Client: Which surface of the target does this minibinder cover?

Consultant: A largely hydrophobic patch of loops and helix, plus a neighbouring region of aromatic, polar and charged residues, on an NAD(P)(+)--arginine ADP-ribosyltransferase from Rotaria. All structures and binding effects here are computed, not measured.

Client: The target sequence is: MEKIIPLVPDVEQYVLLAKQNCNRNSSILSLDESAAIYLYTMPIGFVTRLNEALRAENRNALKSWFAFLKLFITALEKLPSCHIVVWRGVADDVGSAFVDNDVQIWWSVNSCSRALNVVEVYLGDKGTVFAIDAVNGKDVSAFSVFKEEQEVILMPGSRFCVKSKSLNFRNSLFIVHLEEESSSAENKKG

The 63-residue starting binder is: MSEEQKKFLSEYEPFYPGLPSKRAVNAFLKAKNAKTLEEFREAHKEFMKARRGFRFGGDDDDN

Structure prediction before any mutation:
């Protein structure tokens, strides 16, 4: 976890902090896996730089992250999948660009919350709220720095169908309803 | 220093060098250096908005 991330200043101190403070009481995750989730949830520039690397056209930017990503994704895959409604917000009014029945693919790691009021903290007077019917959400709240945020992670590459949109909350917020597409198991019948 | 301010500093000071944006750093410093409880609470509110904005889909930059 610690050897190949020179792109985040002083990452070694945060790795140590994560190992010291992560949830050690899980029967599902190893210490390093639990620490990886804790590190991901820290209020530092780590997640921003990770998601920039995931979105970059230059795949060389991602090489420094491979050890972390292998550990992190393995940890998430061990967690049970949640079929629940989760919330995510963007401070821009990008919701106007969504069209019913379009498919969206989100390539980065996407943090959501089970609690709408958590998402509302990050919104101003304008914005877009995503109400997402998740199928493979990974509830990481027990492993997070901030357990009260009730964080659910949607895996990179998840696919969503736009079900509807509306303007709400005093005419300033778009609400976009997304439904996560099921696994490819449905293709077996076709 | 109020108990609220002490709790805030114990929780967030370990992360201070790596906070995700200038907005988060500025809000943290305002909260740390606040002279009144009202000044602290205002800075704390700004910090809470900035601490994970990029994470839950916020796209505020440092400007």
């Amino acid at each position: 976890m610690e050897k190949i991330i020179p792109l985040v200043p002083d990452v070694e101190q945060y790795v140590l902090l994560a190992k010291q403070n992560c949830n050690r009481n899980s029967s599902i995750l190893s210490l390093d896996e639990s620490a990886a989730i804790y590190l991901y949830t820290m209020p530092i520039g780590f997640v921003t730089r990770l998601n920039e690397a995931l979105r970059a056209e230059n795949r060389n930017a991602l090489k420094s992250w491979f050890a972390f990503l292998k550990l992190f994704i393995t940890a998430l895959e061990k967690l049970p999948s949640c079929h629940i409604v989760v919330w995510r917000g963007v401070a821009d009014d990008v919701g106007s660009a969504f069209v019913d029945n379009d498919v969206q693919i989100w390539w980065s790691v996407n943090s959501c919350s089970r609690a709408l009021n958590v998402v509302e903290v990050y919104l101003g007077d304008k914005g877009t709220v995503f109400a997402i019917d998740a199928v493979n959400g990974k509830d990481v709240s027990a492993f997070s720095v901030f357990k009260e945020e009730q964080e659910v992670i949607l895996m990179p590459g998840s696919r969503f169908c736009v079900k509807s949109k509306s303007l709400n909350f005093r005419n300033s917020l778009f609400i976009v309803h997304l439904e996560e597409e099921s696994s490819s198991a449905e293709n077996k019948k076709g | 220093m109020s108990e609220e301010q002490k709790k805030f500093l114990s929780e967030y000071e370990p992360f201070y060098p790596g906070l995700p944006s200038k907005r988060a750093v500025n809000a943290f410093l305002k909260a740390k250096n606040a002279k009144t409880l009202e000044e602290f609470r205002e800075a704390h509110k700004e910090f809470m908005k900035a601490r994970r904005g990029f994470r839950f889909g916020g796209d505020d930059d440092d400007n």

Consultant: Swaps are always in the binder; the residues they contact are the target's.

Client: The first candidate has F to R at position 15 and R to M at 55. F15 rests against L17, M42, P43, I44 and V145; R55 salt-bridges E151. Harmful or helpful?

Consultant: Very harmful, the predictions suggest. No reliable pose emerges, and neither swap can be blamed alone.

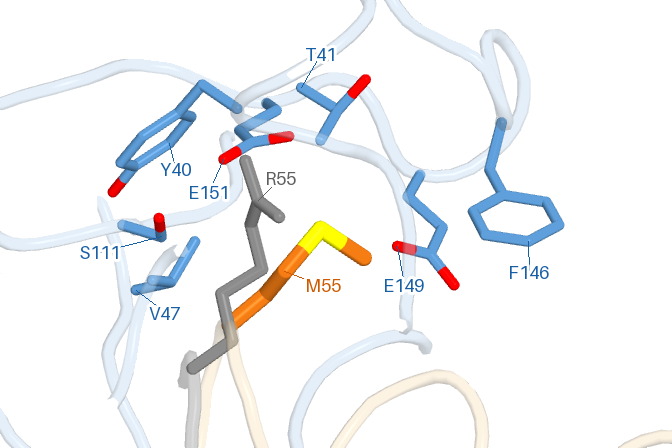
R to M at 55 near target Y40, T41 and E151, with the old side chain gray, the new orange and target residues blue. Only one of the repeated predictions is pictured each time, with dashes for its possible hydrogen bonds; the description keeps to bonds found in a majority of the models.

Client: L to V at position 19, which grazes P43, I44 and G45: keep or toss?

Consultant: Toss; predicted binding worsens, and the pose becomes uncertain. Such light contacts don't explain why.

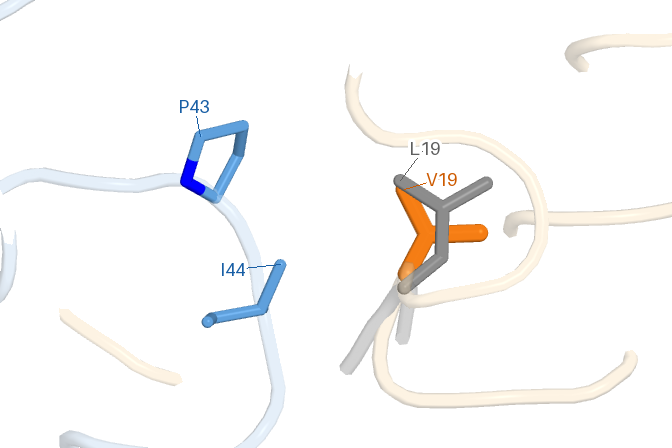
L to V at 19 beside target P43 and I44.

Client: Take G to I at position 18 with F to W at 56. G18's backbone hydrogen-bonds to Y14 and G45; F56 contacts S111, C112 and Y122. Is affinity enhanced?

Consultant: No, predicted affinity is greatly diminished, with no dependable pose. Added bulk at either site may interfere.

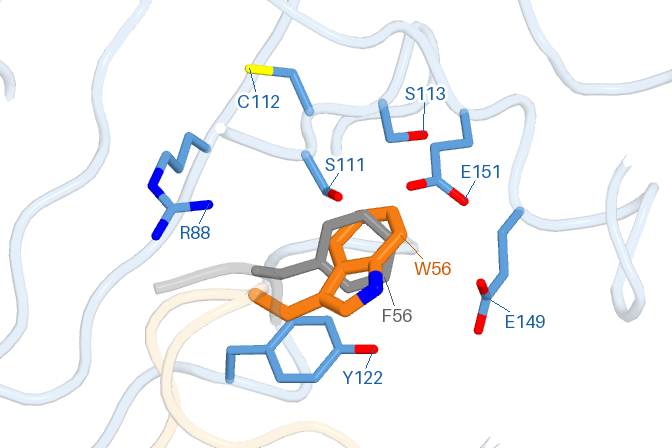
F to W at 56 near target S111, C112 and Y122.

Client: What is the impact of F to S at position 15, on the patch around M42?

Consultant: Strongly negative, the model predicts, with no settled pose. Small, polar serine probably cannot cover that hydrophobic surface.

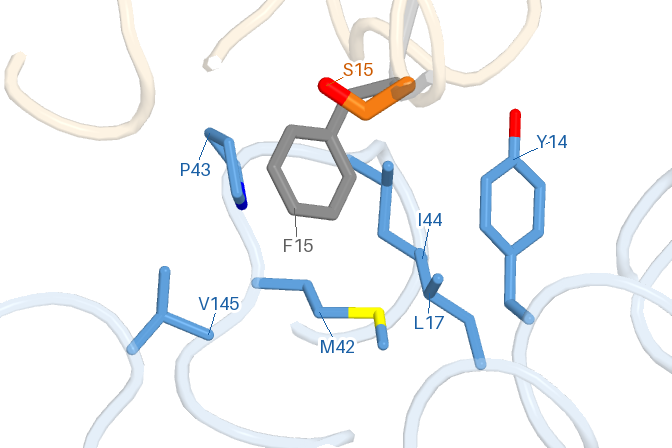
F to S at 15, overlaid on the earlier pose, near target L17, M42 and I44.

Client: Consider R to Y at position 52, in helix 3, where arginine touches Y122 and F146 and salt-bridges E149 and E151. Stronger or weaker?

Consultant: Stronger, as modelled, making this the current lead. Tyrosine lies against V118, V121, Y122 and E149; covering the valines apparently outweighs losing the salt bridges.

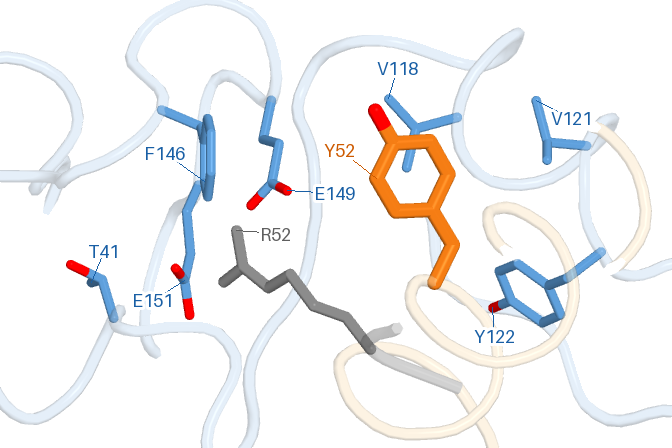
R to Y at 52 among target V118, V121, Y122 and E149.

Client: Do D to M at position 59 and N to Q at 63 weaken the interaction? D59 brushes T48; N63 has no lasting partner.

Consultant: No, the predicted interaction is essentially unaffected, so neither is kept. M59 reaches A91 and Y122 without evident benefit, and Q63 stays free.

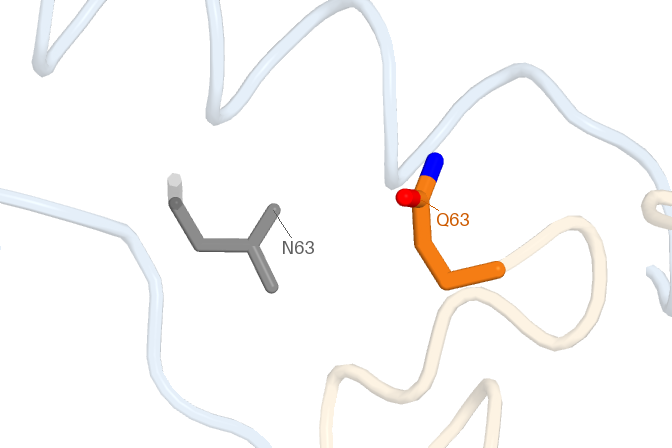
N to Q at 63, overlaid on the new pose, with no target residue nearby.

Client: Next come R to T at position 55 and G to Y at 57. R55 hydrogen-bonds to the backbone of Y40, T41 and M42; G57 skims G89 and Y122. Harmful or helpful?

Consultant: Very harmful, by prediction, leaving no reliable pose. Lost hydrogen bonds or crowding by tyrosine could be responsible.

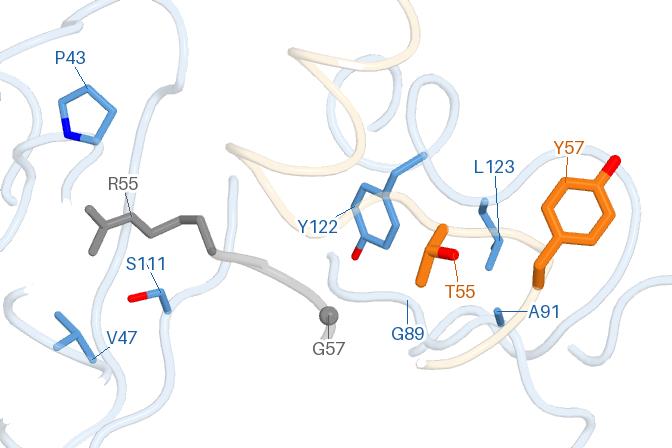
R to T at 55 and G to Y at 57, overlaid on the earlier pose, near target G89, S111 and Y122.

Client: G to A at position 53, which grazes Y122, plus R to H at 55, replacing that same backbone-bonding arginine: keep or toss?

Consultant: Keep both; predicted binding improves, giving a new current lead. A53 settles against Y122, while H55 touches Y40 and hydrogen-bonds to E151. Alanine may also steady the helix, but the credit can't be divided.

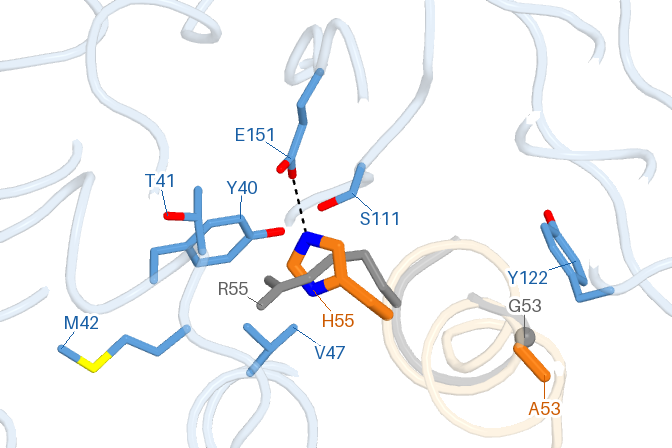
G to A at 53 and R to H at 55 near target Y40, Y122 and E151.

Client: Does F to W at position 56 alone enhance affinity? F56 now sits among S111, C112, V118, Y122, E149 and E151.

Consultant: No, computed affinity is diminished. Tryptophan keeps those partners except E151, and binder A53 leaves target Y122, suggesting the larger ring fits awkwardly.

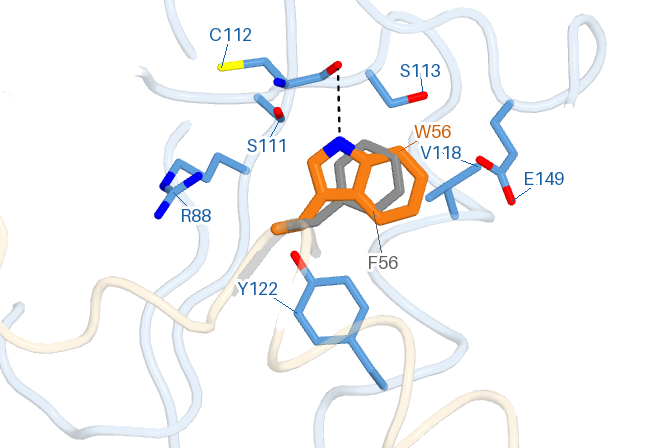
F to W at 56 among target S111, V118 and Y122.

Client: How would you describe P to S at position 20, which rests on I44, with F to L at 56, in that pocket by Y122?

Consultant: Strongly negative for predicted binding, and no pose is convincing. Losing loop rigidity, aromatic packing or both might explain it.

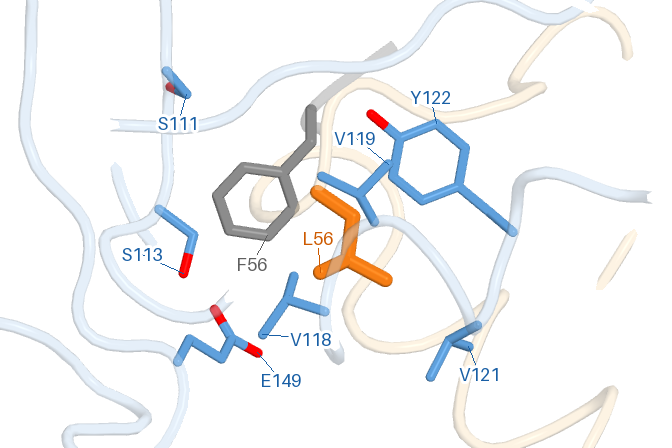
F to L at 56, overlaid on the earlier pose, near target S111, V118 and Y122.

Client: Another candidate pairs F to W at position 15, on the M42 patch, with F to V at 56, in the pocket. Stronger or weaker than the current lead?

Consultant: Far weaker, as predicted. W15 retains most partners, but the binder shifts and V56 only brushes R88, V109 and N110. Valine may be too small, though its effect isn't isolated.

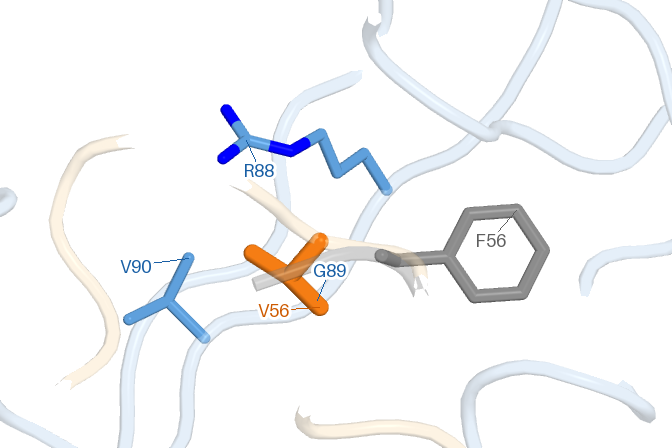
F to V at 56, overlaid on the new pose, near target R88, G89 and V90.

Client: Does F to Y at position 15 weaken the interaction? That ring currently touches Y14, L17, M42, P43, I44 and V145.

Consultant: No, modelled binding is about the same, and phenylalanine stays. Tyrosine keeps all but V145, so a similar ring seems sufficient.

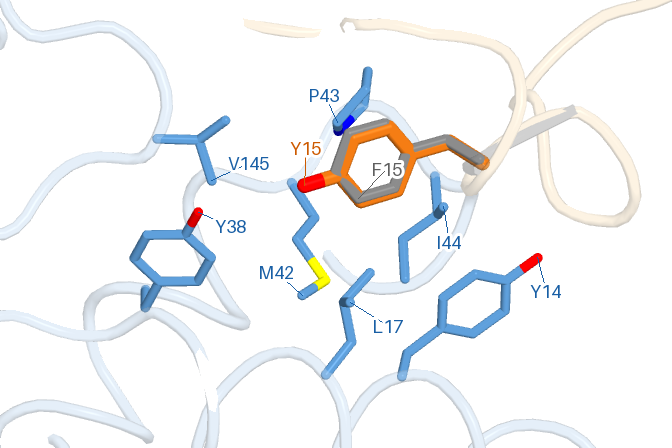
F to Y at 15 among target Y14, L17, M42 and V145.

Client: Is D to W at position 60, a loop residue salt-bridged to R88, harmful or helpful?

Consultant: Very harmful, going by the model, with no trustworthy pose. The charge pair may matter, or tryptophan may not fit.

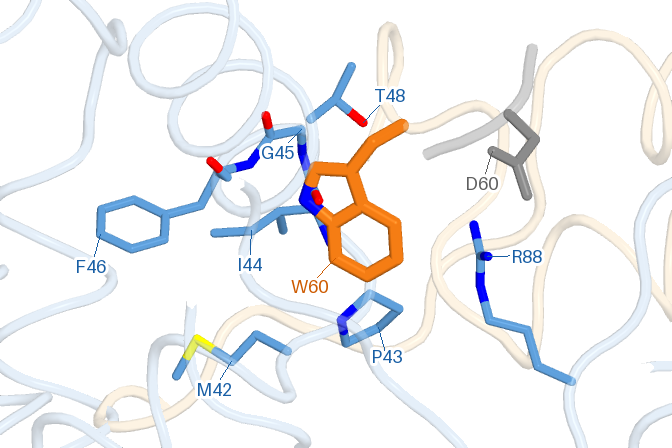
D to W at 60, overlaid on the earlier pose, with target I44, T48 and R88.

Client: G to I at position 18 alone, where the backbone bonds to Y14 and G45: keep or toss?

Consultant: Toss; expected binding worsens. Isoleucine touches Y14 and I44, but that packing apparently cannot replace the lost hydrogen bonds.

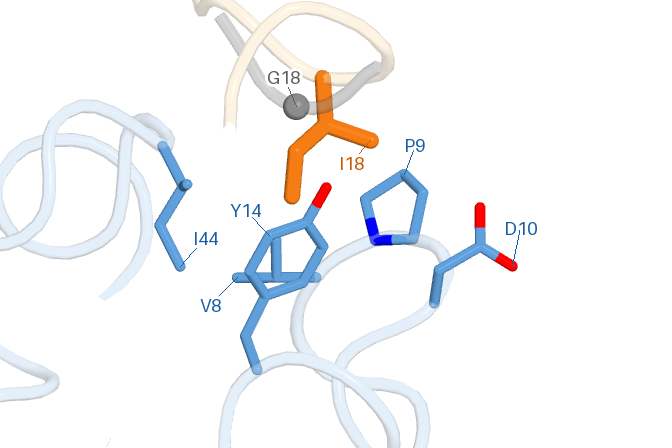
G to I at 18 near target Y14 and I44.

Client: Does G to D at position 58, which has no regular partner, enhance affinity?

Consultant: No, predicted affinity is comparable, so glycine stays. Aspartate gains a salt bridge and a backbone hydrogen bond with R88, perhaps offset by the cost of shedding water.

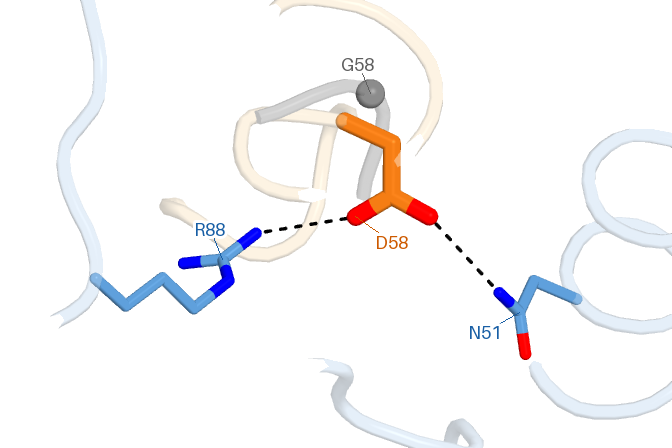
G to D at 58 near target N51 and R88.

Client: What is the impact of E to D at position 11 and P to K at 17, both in helix 1? E11 lacks a stable contact; P17 grazes Y14.

Consultant: Positive, by prediction, and both join the current lead. D11 meets F146, while K17 still only grazes Y14. Either the new contact or removing a helical proline could be helping.

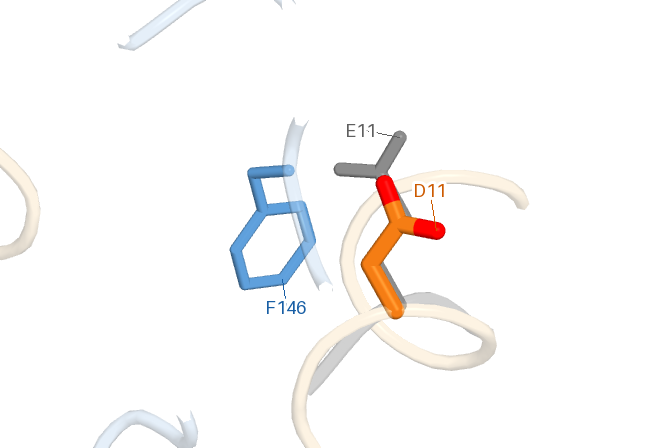
E to D at 11 beside target F146.

Client: Now R to Q at position 51, with F to H at 56 in the pocket. R51 touches P43, hydrogen-bonds to T41's backbone and salt-bridges E149. Stronger or weaker?

Consultant: Much weaker in the model. The binder shifts, Q51 keeps only P43, and H56 merely skims R88. Lost charge and a more polar ring may both contribute.

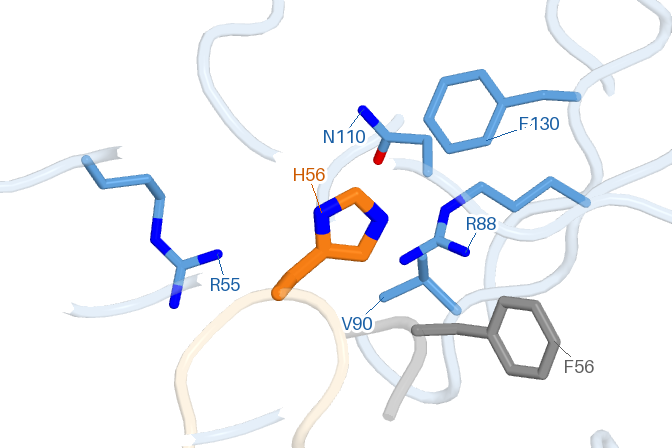
F to H at 56, overlaid on the new pose, near target R88, V90 and N110.

Client: Do R to G at position 51 and F to L at 54 weaken the interaction? R51 holds T41, P43 and E149; F54 brushes I44 and T48.

Consultant: Yes, the predicted interaction weakens greatly. L54 meets I44, G51 hardly reaches the target, and helix 1 changes partners as the pose shifts. Losing arginine's anchoring is a plausible cause, though not isolated.

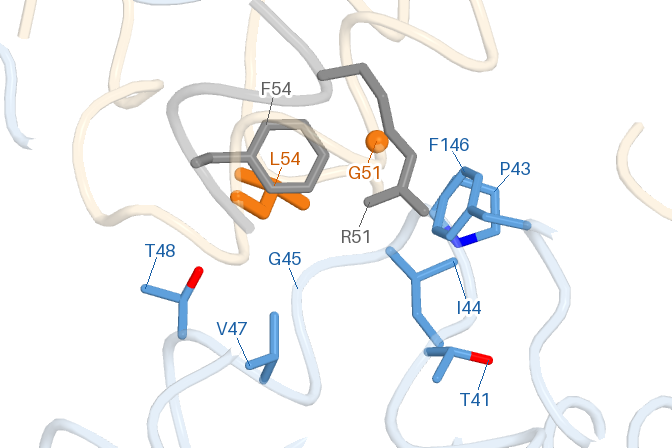
R to G at 51 and F to L at 54 near target T41, P43 and I44.

Client: Which design is best overall?

Consultant: The one carrying D11, K17, Y52, A53 and H55. It is predicted to bind far better than the start, with a confidently modelled interface: MSEEQKKFLSDYEPFYKGLPSKRAVNAFLKAKNAKTLEEFREAHKEFMKARYAFHFGGDDDDN

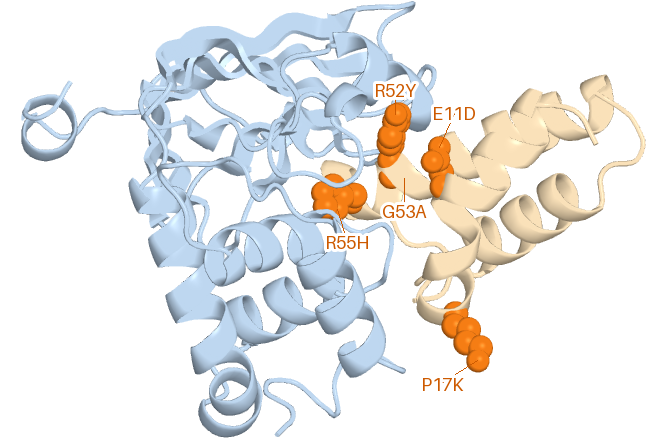
The final complex, with the target pale blue, the binder pale orange and changed side chains as orange spheres.

Client: So what does this target want from a binder?

Consultant: On the hydrophobic patch, the predictions favor phenylalanine or tyrosine at binder position 15 and glycine at 18 for close backbone hydrogen bonding, flanked by binder Y12, L19 and P20. Around target V118 and Y122, they favor tyrosine at 52 and phenylalanine at 56. Alanine at 53 with histidine at 55, and aspartate at 11 with lysine at 17, are supported only as pairs.

They also lean toward keeping binder R51 opposite target E149 and binder D60 opposite target R88. Avoid serine at 15, isoleucine at 18, valine at 19 and tryptophan at 56 or 60. Smaller residues at 56 fare badly too, though always alongside another swap. Extra contacts from 58 or 59 bring no predicted gain.